Interviewer: What surface does this minibinder cover on its target, a DNA-binding protein from Candidatus Desantisbacteria?

Designer: Its two helices and their connecting loop lie across the target's helices and strands, a surface mixing hydrophobic patches with many lysines and arginines. All structures and outcomes here are computed rather than measured, and real binding may differ.

Interviewer: The target sequence is: MNRKDIVKRIIDLGLTRNKAKLAVESVLRIINEALSKGGKVKIAGFGTFYVKNKSARQGMNPKTGEKIQIPAKKYAAFKASPELRKKINK

The binder starts as: DEEEEEIRGIIAELRKGQRKLKAFVRKQVEEVVKDYPEDDPDAREIRQNARNQRKGIDVFFDEIIEIFEEALQ

Structure prediction before any mutation:
């Protein structure tokens, strides 16, 4: 049994383009929901989505010397698993 | 044939999802970093993390899509 046979068997079990679309959209929704609650999403073999915080501070425009107030920020961050890092860096 | 058309449709939806995820990452990072000055170390870190996210998304989707593409050979 090769990959072609496996894919055809998966389609026979009911995988459709509409289900593929729903699966991708559901992953996005689930990640967003978890992060909005301050949680983490760990995907084995891939990585972890989490919320990272940066404190408010004063910065400076390097070209003008103007002081700038940088507000506190939360942002979605990602940490790749060791497995994914190997694939990215080959 | 009908199975090959469905496989091509699945690949197309996976590519759409890949583009949407990368666009979301770009939009989010732009909103976050716009309050930072040019060359700011925190902004640089945030941008680098977003680049890593997009690279990871590409690897993830390319590996899955390759499985379906091989079934069309």
């Amino acid at each position: 049994m090769n990959r072609k046979d496996i894919v055809k068997r998966i389609i026979d079990l009911g995988l459709t383009r509409n289900k593929a679309k729903l699966a991708v959209e559901s992953v996005l929704r689930i990640i967003n929901e978890a992060l909005s609650k301050g949680g983490k999403v760990k995907i084995a073999g891939f990585g972890t989505f989490y919320v990272k915080n940066k404190s408010a501070r004063q910065g400076m425009n390097p070209k003008t010397g103007e002081k700038i107030q940088i507000p506190a920020k939360k942002y979605a961050a990602f940490k790749a698993s060791p497995e994914l890092r190997k694939k990215i860096n080959k | 044939d009908e199975e090959e058309e469905e496989i091509r449709g699945i690949i197309a939806e996976l590519r759409k999802g890949q583009r949407k995820l990368k666009a979301f990452v770009r939009k989010q990072v732009e909103e976050v970093v716009k309050d930072y000055p040019e060359d700011d170390p925190d902004a640089r870190e945030i941008r680098q993390n977003a680049r890593n996210q997009r690279k990871g998304i590409d690897v993830f989707f390319d590996e899955i899509i390759e499985i379906f593409e091989e079934a069309l050979q």

What happens with Asp40 to Glu, in the binder's loop?

Designer: Asp40 forms a salt bridge with target Arg57. The mutant is predicted to bind worse, and the starting design remains the parent. No reliable binding arrangement emerges, so the cause is uncertain, but keeping the charge seems insufficient.

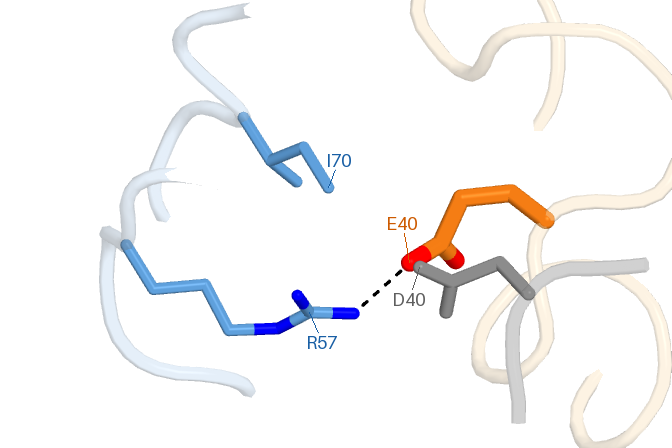
Asp40 to Glu near Arg57 and Ile70, with the old side chain gray, the new one orange and target residues blue. Only one of the repeated predictions is pictured each time, with dashes for its possible hydrogen bonds; the description keeps to bonds found in a majority of the models.

Interviewer: And Asp42 to Glu, in the second helix?

Designer: Asp42 pairs with target Lys54 and Arg57. This is a predicted loss. The binder's placement becomes uncertain; perhaps the extra methylene carries the carboxylate out of position between its two partners.

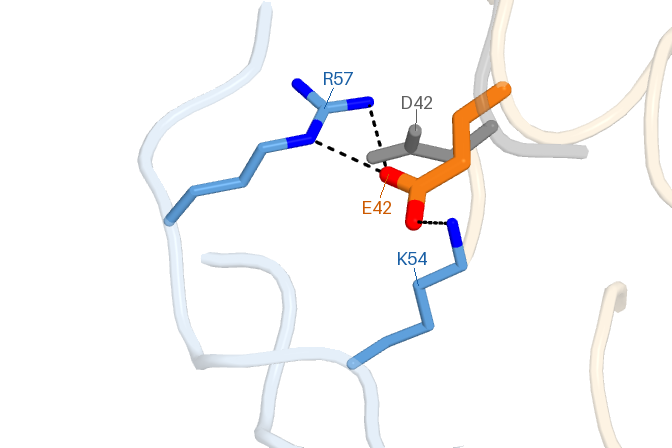
Asp42 to Glu, with target Lys54 and Arg57.

Interviewer: What about Tyr36 to Trp, in the loop?

Designer: Tyr36 rests against target Ile70 and Lys73. The predicted effect is negative. Without a dependable structure for the complex, I can only suggest that the larger ring fits poorly.

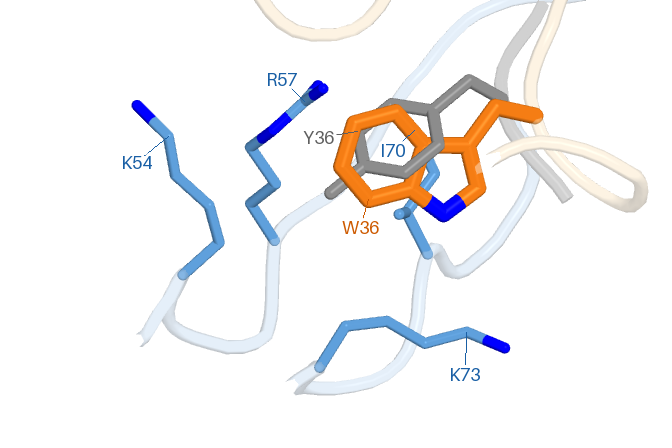
Tyr36 to Trp, with target Lys54, Arg57, Ile70 and Lys73.

Interviewer: Asp39 to Phe?

Designer: This loop aspartate has no consistent partner on the target. Predicted binding is essentially unchanged, so the parent stays. The ring only grazes target Pro62, probably burying too little surface to matter.

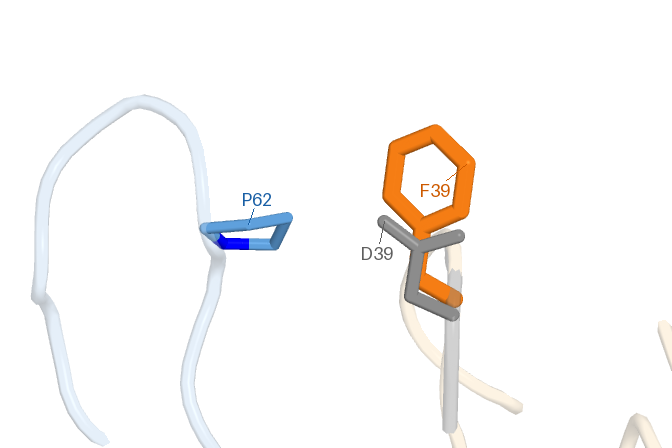
Asp39 to Phe, with target Pro62.

Interviewer: In the first helix, what does Lys20 to Arg do?

Designer: Lys20 makes a salt bridge to target Glu25. The predicted effect is neutral. Arginine makes the same bridge, so either positive side chain appears to serve.

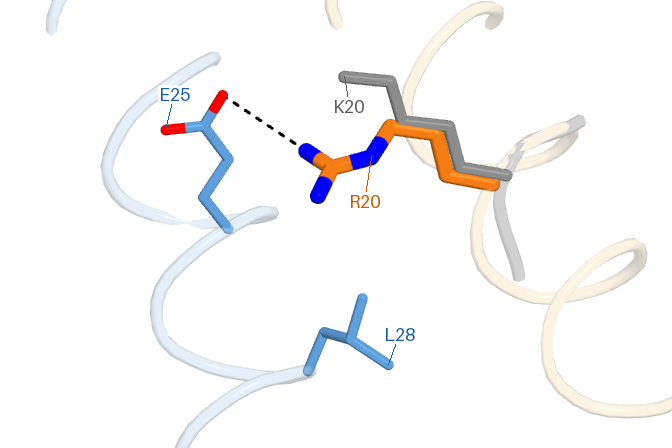
Lys20 to Arg, with target Glu25 and Leu28.

Interviewer: How about Asp40 to Thr?

Designer: This replaces the aspartate paired with target Arg57, and the predicted loss is large. The complex has no trustworthy arrangement. Since neutral threonine fares worse than glutamate, both charge and reach probably count here.

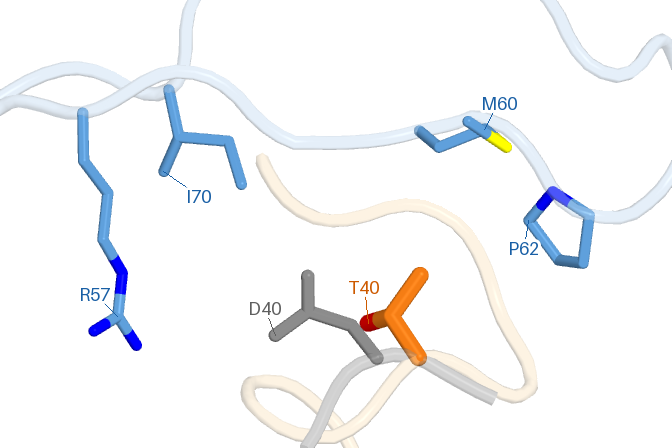
Asp40 to Thr, with target Arg57, Met60, Pro62 and Ile70.

Interviewer: And Glu66 to Asp, in the second helix?

Designer: Glu66 just brushes target Arg3. The mutant is predicted to bind about as well as the parent. The shorter aspartate has no lasting contact, suggesting that the original one contributes little.

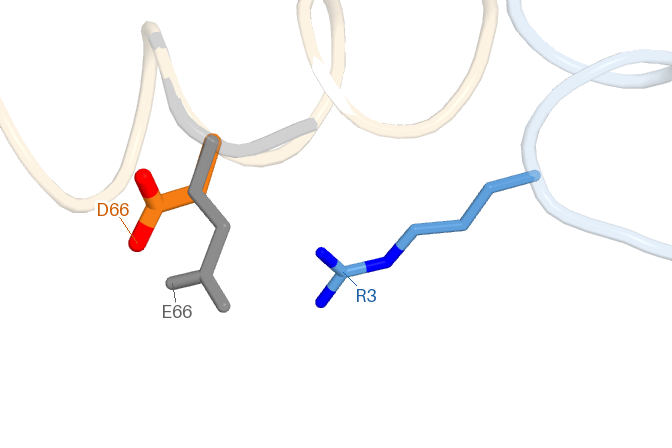
Glu66 to Asp, with target Arg3.

Interviewer: What comes of Gln53 to Ala, in the same helix?

Designer: Gln53 hydrogen-bonds to the backbone of target Ala76 and lies against Phe78. The mutation is a predicted gain, and this mutant becomes the parent. Alanine gives up the hydrogen bond but still touches Phe78. Meanwhile, binder Glu13, Phe24 and Val25 gain contacts with target Ala20, Ile31 and Phe49, respectively. A smaller side chain may let the binder settle closer.

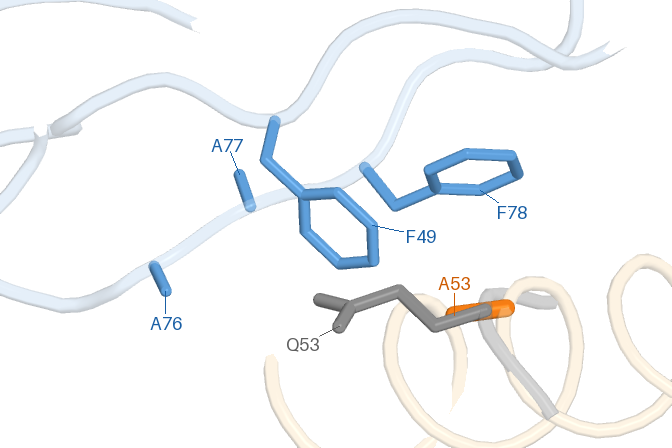
Gln53 to Ala, with target Phe49, Ala76, Ala77 and Phe78.

Interviewer: On that parent, what about Glu13 to Arg?

Designer: Glu13, in the first helix, touches target Arg17, Ala20 and Lys21. The change is predicted to destabilize the complex, so it is dropped. Arginine touches the same three residues, but it puts positive charge beside two positive side chains, making repulsion a likely cause.

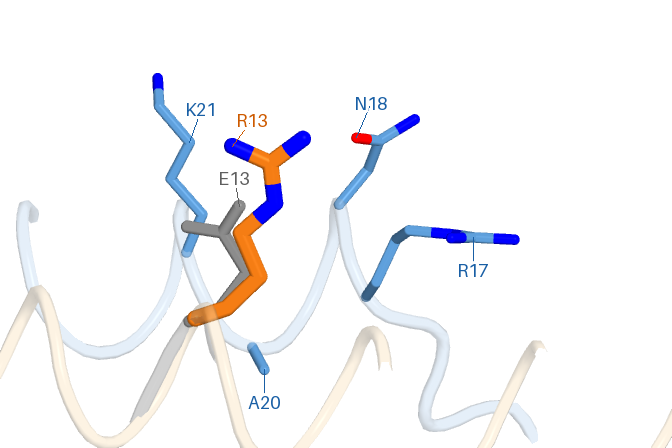
Glu13 to Arg, with target Arg17, Asn18, Ala20 and Lys21.

Interviewer: Asp35 to Asn, at the end of that helix?

Designer: Asp35 sits against target Pro71 and forms a salt bridge with Lys73. The mutant is predicted to bind worse. Asparagine hardly reaches Lys73, and binder Val25 loses target Phe49. As the two side chains are similar in size, the missing charge probably explains it.

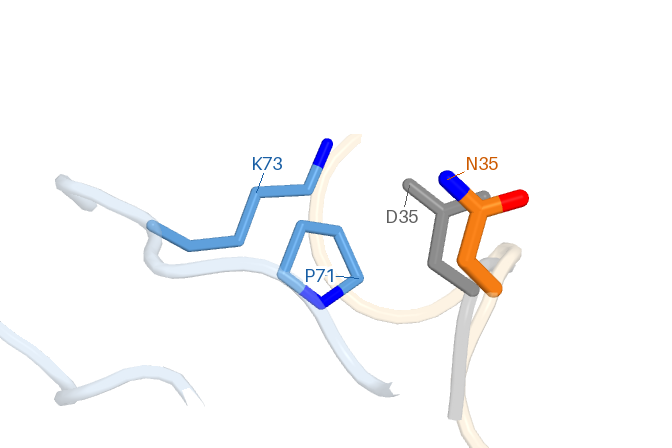
Asp35 to Asn, with target Pro71 and Lys73.

Interviewer: And Ala53 to Arg?

Designer: Ala53 touches target Phe78. The predicted effect is strongly negative. Arginine keeps that contact and restores the hydrogen bond to Ala76, and binder Phe61 meets target Val24, but the three contacts gained with alanine disappear. Like glutamine, it may prop the surfaces apart, with its positive charge possibly adding to the cost.

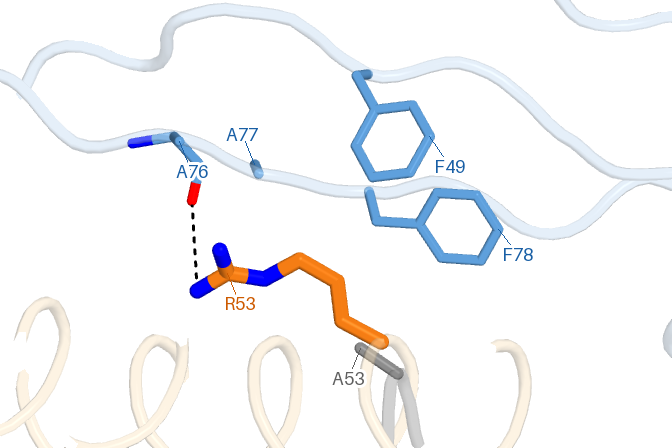
Ala53 to Arg, with target Phe49, Ala76, Ala77 and Phe78.

Interviewer: Next door, what does Asn52 to Leu do?

Designer: Asn52 makes no regular contact with the target. The mutation is predicted to stabilize the complex and joins Ala53 in the parent. Leucine lies against target Phe78, as does binder Asn49, although binder Val59 loses target Ile88. Covering the aromatic ring with a hydrophobic side chain plausibly outweighs that loss.

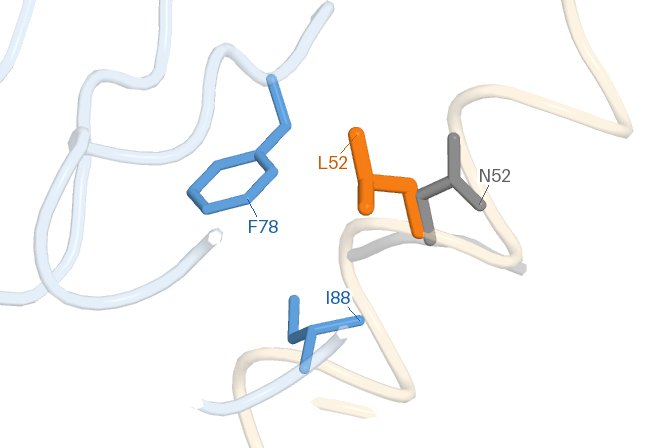
Asn52 to Leu, with target Phe78 and Ile88.

Interviewer: What about Phe24 to Trp, in the first helix?

Designer: Phe24 contacts target Ile31, Asn32 and Leu35. This mutant is predicted to bind better and becomes the parent. Tryptophan keeps those neighbors, adds Leu28, Phe49 and Ala76, and hydrogen-bonds to Asn32, while binder Gln28 loses target Tyr75. The larger ring seems to fill a mostly hydrophobic hollow while offering its NH to a polar partner.

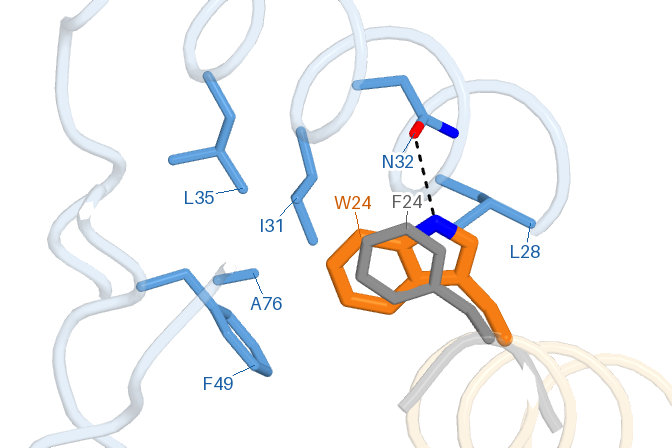
Phe24 to Trp, with target Leu28, Ile31, Asn32, Leu35, Phe49 and Ala76.

Interviewer: And Val32 to Glu, further along?

Designer: Val32 nestles against target Lys73 and Tyr75. The result is a large predicted loss, so valine stays. Glutamate keeps Tyr75 and hydrogen-bonds to the Ala76 backbone, but loses Lys73. Binder Glu13, Trp24 and Val25 also lose target Ala20, Ala76 and Phe49, respectively. A longer, charged side chain may unseat the helix here.

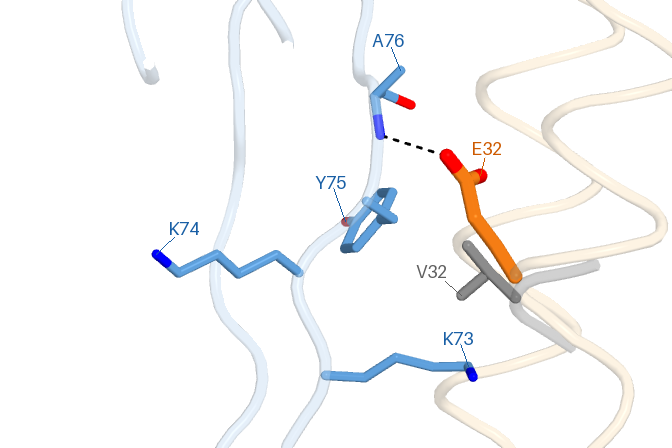
Val32 to Glu, with target Lys73, Lys74, Tyr75 and Ala76.

Interviewer: What happens with Glu70 to Ala, near the binder's C-terminus?

Designer: Glu70 forms a salt bridge with target Arg3. There is no clear predicted change, and the parent stands. Alanine still touches Arg3, but the bridge is gone, as is binder Ile67's contact with that arginine. This pairing may be too exposed to water to contribute much.

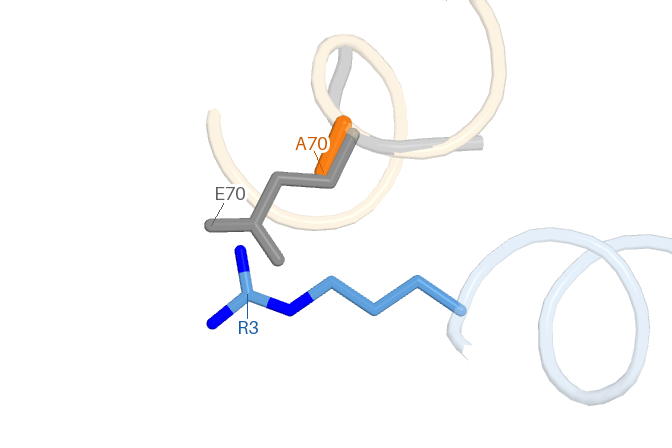
Glu70 to Ala, with target Arg3.

Interviewer: And Phe60 to Ser, in the second helix?

Designer: Phe60 lies against target Phe46. Predicted binding stays about level, and the mutation is not kept. Serine still touches Phe46, while binder Glu13 and Val25 lose target Ala20 and Phe49. The contacts don't explain why removing the ring costs so little.

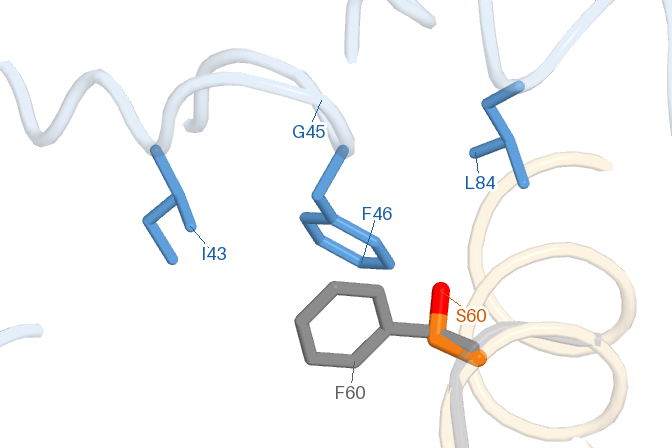
Phe60 to Ser, with target Ile43, Gly45, Phe46 and Leu84.

Interviewer: Which design comes out best overall?

Designer: The one combining Gln53 to Ala, Asn52 to Leu and Phe24 to Trp. It is predicted to bind far better than the start, with a confidently modelled interface.

Its sequence is: DEEEEEIRGIIAELRKGQRKLKAWVRKQVEEVVKDYPEDDPDAREIRQNARLARKGIDVFFDEIIEIFEEALQ

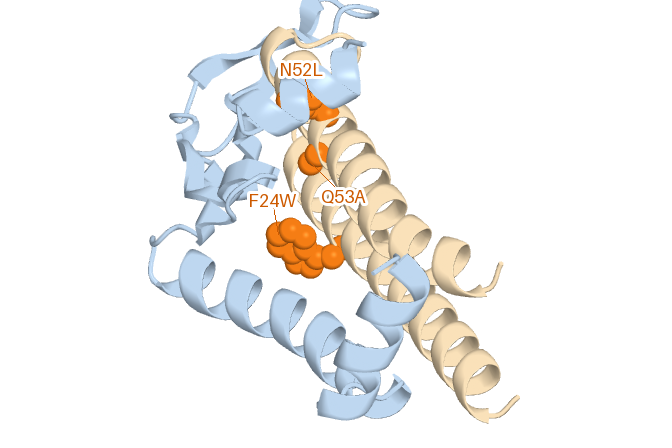
The final complex, with the target pale blue, the binder pale orange and the side chains that differ from the start as orange spheres.

Interviewer: So what does this target want from a binder?

Designer: The predictions favor hydrophobic side chains sized to their sites: tryptophan at binder position 24 among target Leu28, Ile31, Leu35 and Phe49, leucine at 52 and a small alanine at 53 against target Phe78, and valine at 32 against target Tyr75. They also favor aspartates at binder positions 35, 40 and 42, facing target Lys73, Arg57 and Lys54, with tyrosine retained at 36. Positions 20, 39, 60, 66 and 70 tolerate the substitutions tried.

They argue against lengthening the aspartates at 40 and 42, removing the charge at 35 or 40, or placing arginine at 13 or tryptophan at 36. Long polar side chains at 32 and 53 also look best avoided, even when they offer a hydrogen bond.